# Shaping a minibinder for a DUF4258 protein

The starting design, an 82-residue minibinder, rests its first and third helices and a loop against a bacterial DUF4258 domain-containing protein.

Target sequence: MKAPKLGRQELLNRVSLALTTGEYRILPHARQRCSERDVSLPDIEVVLEQGHHVPRRDRYDERLFNWSYCFEGQSVDGMPLRVIVAFEGWMLVVTVVRLGGGLEG

Starting binder: SVPITKDQFLDMILDFLYSGDFSALILSEEQFEEGAEAISNLLKEAGASTEEEINAKLREYLKKIPNMSDEEFREFIKKVLQ

The two are predicted to dock like this:
């Protein structure tokens, strides 16, 4: 049976708590993407804190048997970003995508 | 040599689950060998052979390992590698 999808309020509460406590982990491949595209930790945090949830891009990941949740917003310097998070007890940043500037971030 | 840390081992499990490879990990050869052998032994002990069984077992450890102290983690790895 699939893991249950978090409701919007619980999702936002978990994201806010993770940002306040620092209890989150950026996965190795997401860290590599950030390094390649000059996306910093503050950029990710601003998007999660001040951006918006994009429910239509939430997905059940069949490799993980768990849900991922999509947030979009602007980085510190106004760069549009998409940040995908999941929860394995703590918040995981699974993917970071640089939008808008082109086809390749 | 420096043994694999709890955080490094968690990253290894997460990379296995989320990426299916270890190319983004930053580990010494000795740390990688220790972690890879431990993961292999855990799966063998569980009899996990299908992708679904493997992923479920690894997610189980993602819940357990963060609750271990560093000392408990070292004891856990030692037992797994026996």
């Amino acid at each position: 049976m699939k893991a249950p999808k978090l409701g919007r309020q619980e999702l936002l509460n978990r994201v806010s708590l993770a940002l306040t406590t620092g209890e989150y982990r950026i996965l190795p491949h997401a860290r590599q993407r950030c390094s390649e595209r000059d996306v910093s930790l503050p950029d990710i945090e601003v998007v999660l804190e001040q951006g918006h949830h994009v429910p239509r891009r939430d997905r059940y990941d069949e490799r993980l048997f768990n849900w991922s949740y999509c947030f979009e917003g602007q980085s510190v310097d106004g760069m549009p970003l998409r940040v995908i998070v999941a929860f394995e007890g703590w918040m995981l940043v699974v993917t970071v995508v640089r939008l808008g500037g082109g086809l390749e971030g | 040599s420096v043994p694999i840390t709890k955080d490094q081992f968690l990253d290894m499990i997460l990379d296995f689950l989320y990426s299916g490879d270890f190319s983004a990990l930053i580990l010494s050869e000795e740390q990688f060998e220790e972690g890879a052998e431990a993961i292999s032994n855990l799966l063998k002990e569980a009899g996990a052979s299908t992708e679904e069984e493997i992923n479920a077992k690894l997610r189980e450890y993602l819940k357990k390992i963060p609750n271990m102290s560093d000392e408990e983690f070292r004891e856990f790895i030692k037992k797994v590698l026996q």

Helix 1 pairs acidic residues with target Arg25 and Arg31 and sets Leu14 and Tyr18 on a hydrophobic patch. The loop meets target Pro28 and His29, while helix 3 runs past target Arg63 to Phe65, Glu88 and Trp90.

All structures and binding changes here are computed, not measured in the lab. Each mutant is made from the running best, initially the starting design, and compared with it. Swaps are always in the binder.

## The arginine patch and helix 3

Would a mutant with Asp7 to Ile and Ser19 to Asp bind more or less tightly than the starting design? Asp7 forms a salt bridge with target Arg25, and Ser19 lies against target His29. Less tightly, by prediction, with no reliable placement for the mutant. Isoleucine cannot pair with arginine's charge, which may contribute.

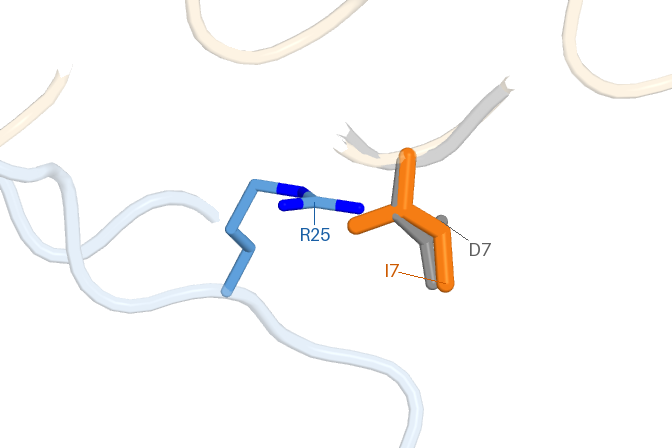
Asp7 to Ile, overlaid on the earlier pose near target Arg25, with the old side chain gray, the new one orange and the target blue. In every panel, a dashed line is a polar contact in that particular model; some don't hold up in repeat predictions, and the text doesn't count them.

Do Asp11 to Trp and Arg59 to Ala loosen the binder's hold? Asp11 pairs with target Arg25 and Arg31; Arg59 pairs with target Glu88 and hydrogen-bonds to the Leu64 backbone. Yes, the predicted hold is reduced, and the pose becomes uncertain. Both swaps remove complementary charges, so either could be responsible.

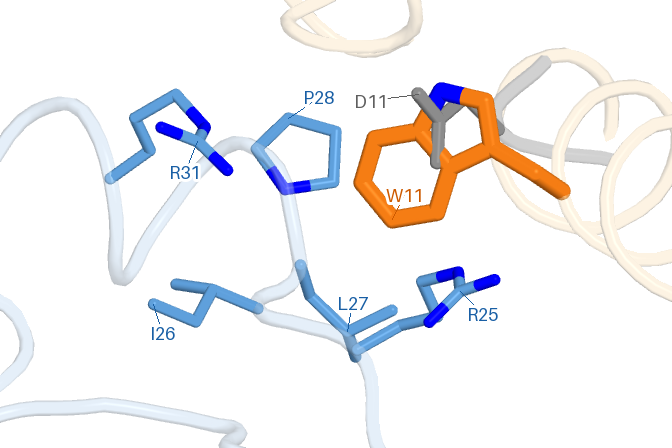
Asp11 to Trp beside target Arg25, Pro28 and Arg31.

Do Leu10 to Ala and Glu52 to His improve recognition? Leu10 only grazes target Arg25, and Glu52 rests on target Phe65. No, predicted recognition worsens, and no dependable pose emerges. These modest contacts do not explain the loss.

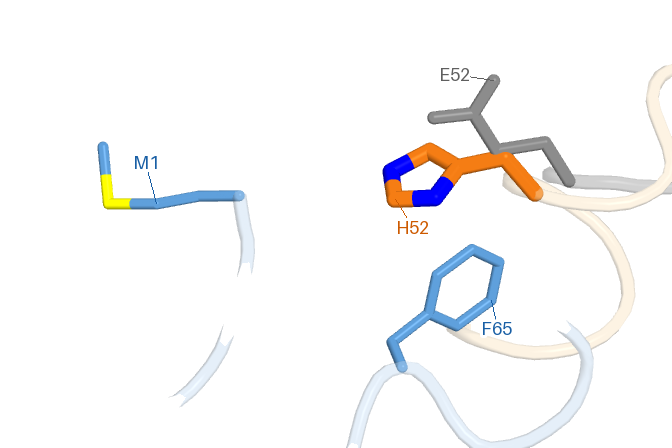
Glu52 to His near target Phe65.

How would binding fare with Asn55 to Ile, Lys63 to Arg and Pro66 to Gln? Asn55 hydrogen-bonds to the backbone of target Arg63, binder Lys63 has no steady partner, and Pro66 touches target Trp90. It is predicted to be far better, and this becomes the running best. Ile55 lies against target Arg63 and Leu64, Gln66 keeps the Trp90 contact, and binder Arg63 has no regular partner in this model. Hydrophobic packing may suit position 55, though no swap can be credited alone.

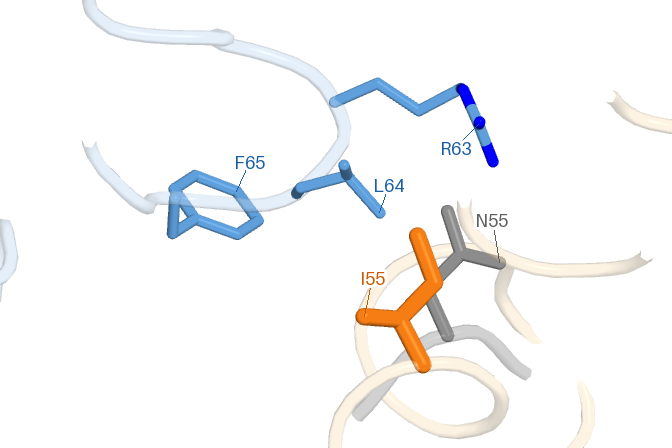
Asn55 to Ile beside target Arg63, Leu64 and Phe65.

## Around target Leu64 and Glu88

Do Leu17 to Phe and Ile55 to Phe weaken the hold? Both old residues touch target Leu64; Ile55 also meets target Arg63, to which Leu17 makes a backbone hydrogen bond. Yes, the modelled hold is much weaker, with no trustworthy pose. Two aromatic rings may crowd this shared spot.

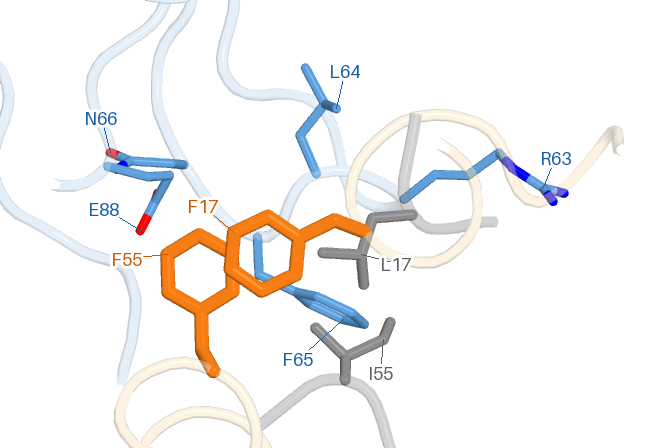
Leu17 to Phe and Ile55 to Phe around target Arg63, Leu64 and Phe65.

Is the target better recognized with Ala56 to Arg and Arg59 to Lys? Ala56 has no consistent contact, while Arg59 engages target Glu88 and the Leu64 backbone. Yes, predicted recognition improves, and both swaps are carried forward. Arg56 reaches target Phe65, as Ile55 now does, and Lys59 keeps the old interactions while adding a hydrogen bond to the Phe65 backbone. Fuller engagement of Phe65 plausibly helps.

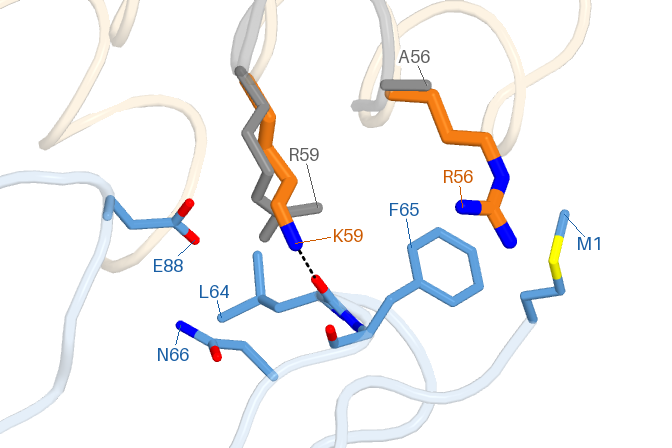
Arg59 to Lys and Ala56 to Arg near target Leu64, Phe65 and Glu88.

Would Leu17 to Glu with Lys59 to Val bind better or worse? Leu17 leans on target Leu64, and Lys59 links target Glu88 with the Leu64 and Phe65 backbone. Far worse, the prediction says, without a settled pose. Valine cannot make lysine's polar bonds, and glutamate probably suits a hydrophobic neighbor poorly.

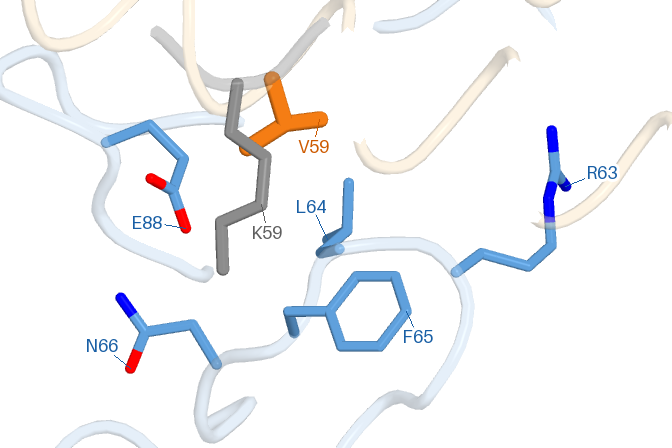
Lys59 to Val near target Leu64, Phe65 and Glu88.

Is the hold reduced by Leu14 to Pro, Leu17 to Lys and Lys59 to Arg? Leu14 touches target Leu27 and Leu92, Leu17 touches target Leu64, and Lys59 pairs with target Glu88. Yes, the computed hold drops sharply, and the placement is unreliable. Proline may disrupt helix 1, while Lys17 brings charge to a hydrophobic contact.

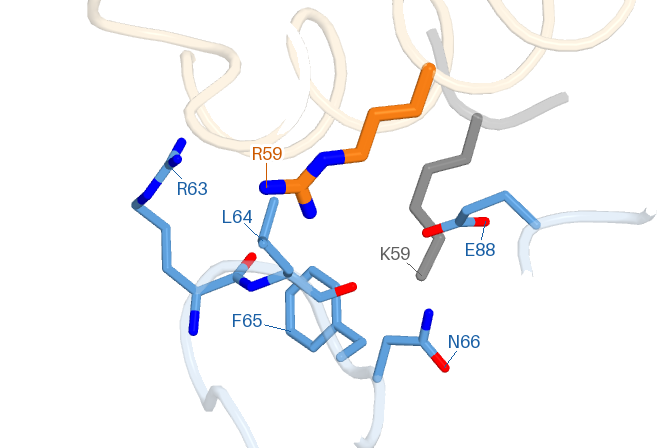
Lys59 to Arg, overlaid on the earlier pose near target Leu64, Phe65 and Glu88.

Do Leu17 to Ser and Arg56 to Trp confer better recognition? The old side chains rest on target Leu64 and Phe65, respectively. No, predicted recognition is far worse. Trp56 still touches Phe65, and Ser17 keeps the backbone bond to target Arg63 but loses Leu64. That suggests leucine's side chain matters, although tryptophan may share the blame.

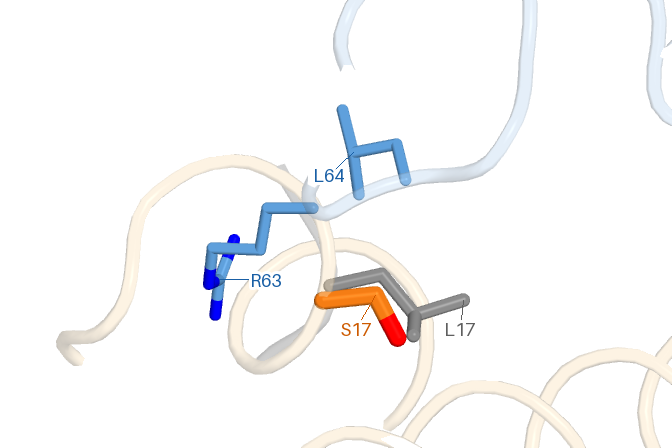
Leu17 to Ser beside target Arg63 and Leu64.

## The loop and the interface edges

Which way would binding move with Asp21 to Gly and Lys59 to Arg? Asp21 hydrogen-bonds to target His29, and Lys59 engages target Leu64, Phe65 and Glu88. It is predicted to get worse. Gly21 has no lasting contact, though binder Asp15 and Ser23 now bond to His29. Arg59 keeps target Leu64 and Glu88 but misses the Phe65 backbone, and Ile55 also loses Phe65. Lysine may fit better, but the glycine clouds the comparison.

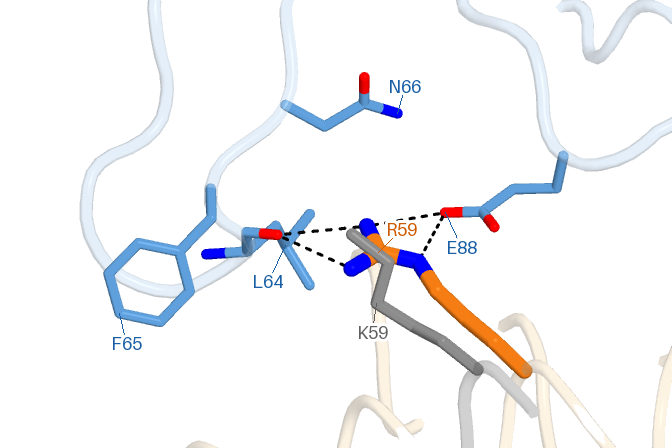
Lys59 to Arg among target Leu64, Phe65 and Glu88.

Does the hold suffer with Glu51 to Trp and Gln66 to Ile? Glu51 forms a salt bridge with target Arg63; Gln66 touches target Trp90 and hydrogen-bonds to the backbone there and at Glu88. No, the predicted hold is about the same, and the running best stays. Trp51 lies against target Arg63 and bonds to its backbone, while Ile66 keeps only the Trp90 packing. Some contacts with target Phe65 also go, so gains may offset losses.

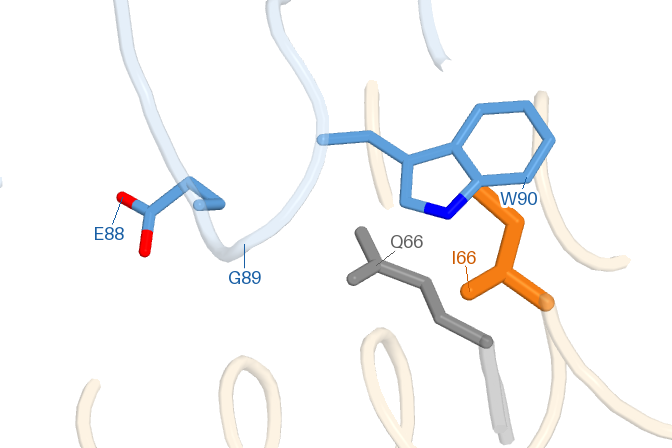
Gln66 to Ile beside target Glu88, Gly89 and Trp90.

Does recognition improve with Asp15 to Ser and Ser23 to Glu? Asp15 sits against target Pro28, and Ser23 brushes target His29 and Gln32. Yes, predicted recognition improves, making this the running best. Ser15 only skims Pro28 and Glu23 finds no steady partner, so the contacts leave the gain unexplained.

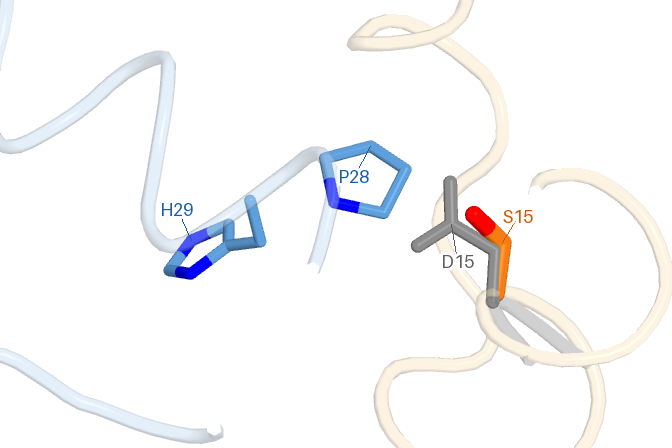
Asp15 to Ser near target Pro28 and His29.

## Across the main binding face

Would Asp7 to Glu with Leu17 to Arg bind better or worse? Asp7 pairs with target Arg25, and Leu17 contacts target Arg63 and Leu64. Far worse, by prediction, with no credible pose. Arg17 is the likelier cause, since it places positive charge near a target arginine and a hydrophobic side chain.

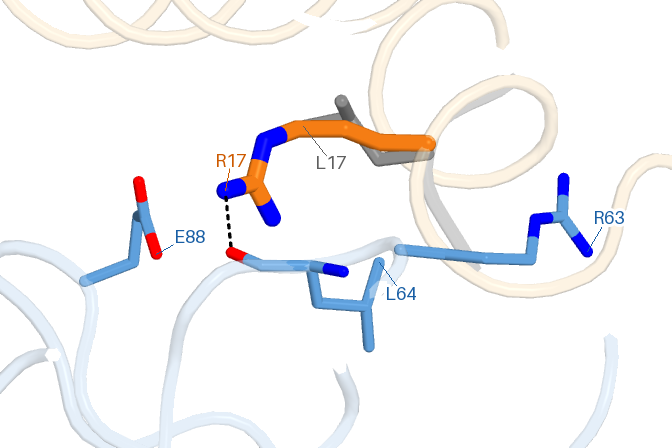
Leu17 to Arg near target Arg63, Leu64 and Glu88.

Do Asp11 to Lys, Tyr18 to Glu and Arg63 to Met loosen the hold? Asp11 pairs with target Arg25 and Arg31, Tyr18 covers target Leu27, Leu64, Leu92 and Val94, and binder Arg63 by now pairs with target Glu88. Yes, the modelled hold is greatly reduced, and the pose is uncertain. Reversing a charge, putting an acid on the hydrophobic patch and removing a salt bridge could each hurt.

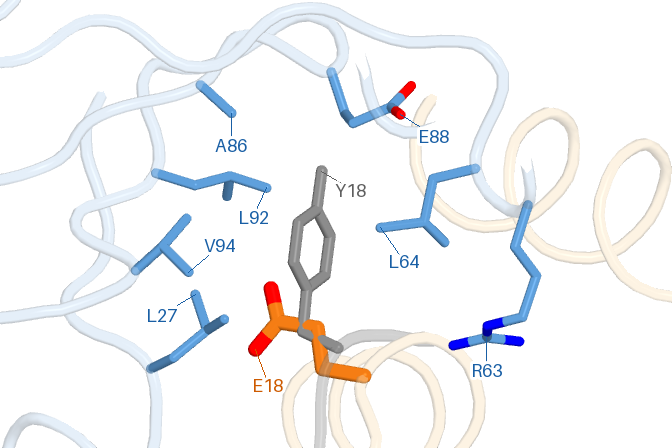
Tyr18 to Glu, overlaid on the earlier pose near target Leu27, Leu64, Leu92 and Val94.

Do Asp7 to Glu and Leu14 to Met improve recognition? Asp7 pairs with target Arg25, and Leu14 touches target Arg25, Leu27 and Leu92. No, predicted recognition is essentially unchanged, and neither swap is kept. Met14 preserves leucine's contacts, while Glu7 touches Arg25 without the salt bridge. Glu7's apparent tolerance here points further to Arg17 in the earlier pairing.

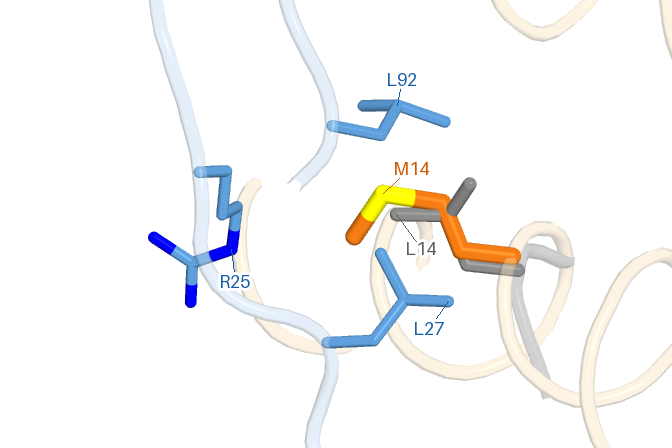
Leu14 to Met against target Arg25, Leu27 and Leu92.

Would Glu52 to Ser with Lys59 to Glu raise or lower binding? Glu52 rests on target Phe65, and Lys59 pairs with target Glu88. Predicted binding is far lower, with no reliable placement. Glu59 probably repels target Glu88, though Ser52 may contribute.

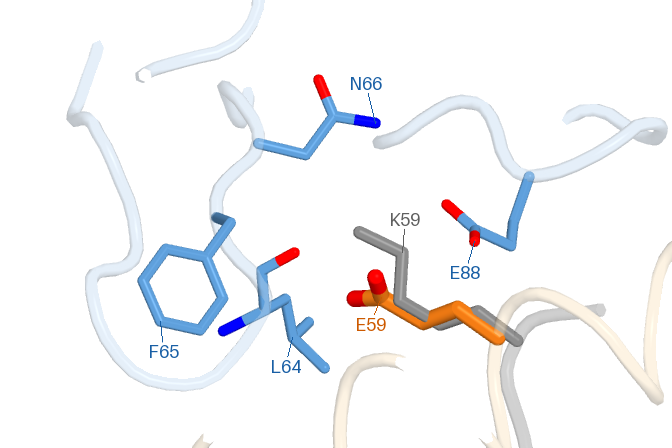
Lys59 to Glu near target Leu64, Phe65 and Glu88.

## What the target wants

The best design overall carries Ser15, Glu23, Ile55, Arg56, Lys59, Arg63 and Gln66. It is predicted to bind far better than the start, with a confidently modelled interface.

Final binder: SVPITKDQFLDMILSFLYSGDFEALILSEEQFEEGAEAISNLLKEAGASTEEEIIRKLKEYLRKIQNMSDEEFREFIKKVLQ

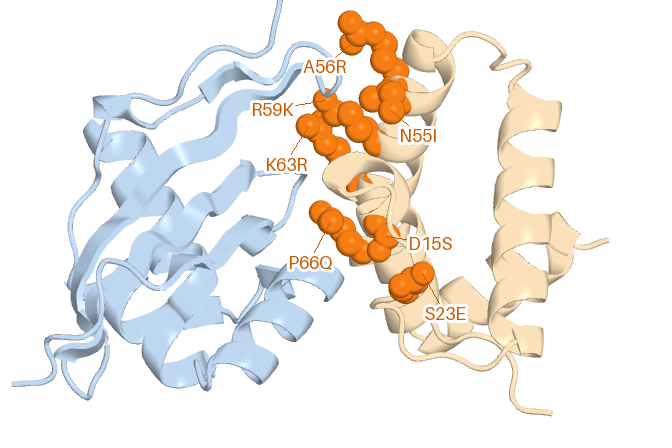
The final complex, with the target pale blue, the binder pale orange and side chains that differ from the start as orange spheres.

The predictions favor a hydrophobic center flanked by matched charges, though swaps came in groups and individual roles are inferred. On helix 1, they favor Leu or Met at 14, Leu17 and Tyr18 over the patch of target Leu27, Leu64, Leu92 and Val94, with acids at 7 and 11 facing target Arg25 and Arg31.

On helix 3, they favor Ile55 and Arg56 against target Phe65, and Lys59 and binder Arg63 opposite target Glu88. Positions 51 and 66 appear more forgiving, and Ser15 with Glu23 is favored for unclear reasons.

The predictions argue against replacing Leu17, enlarging Ile55, putting proline in helix 1 or charge on the hydrophobic patch, and removing or reversing the charges at 11 and 59.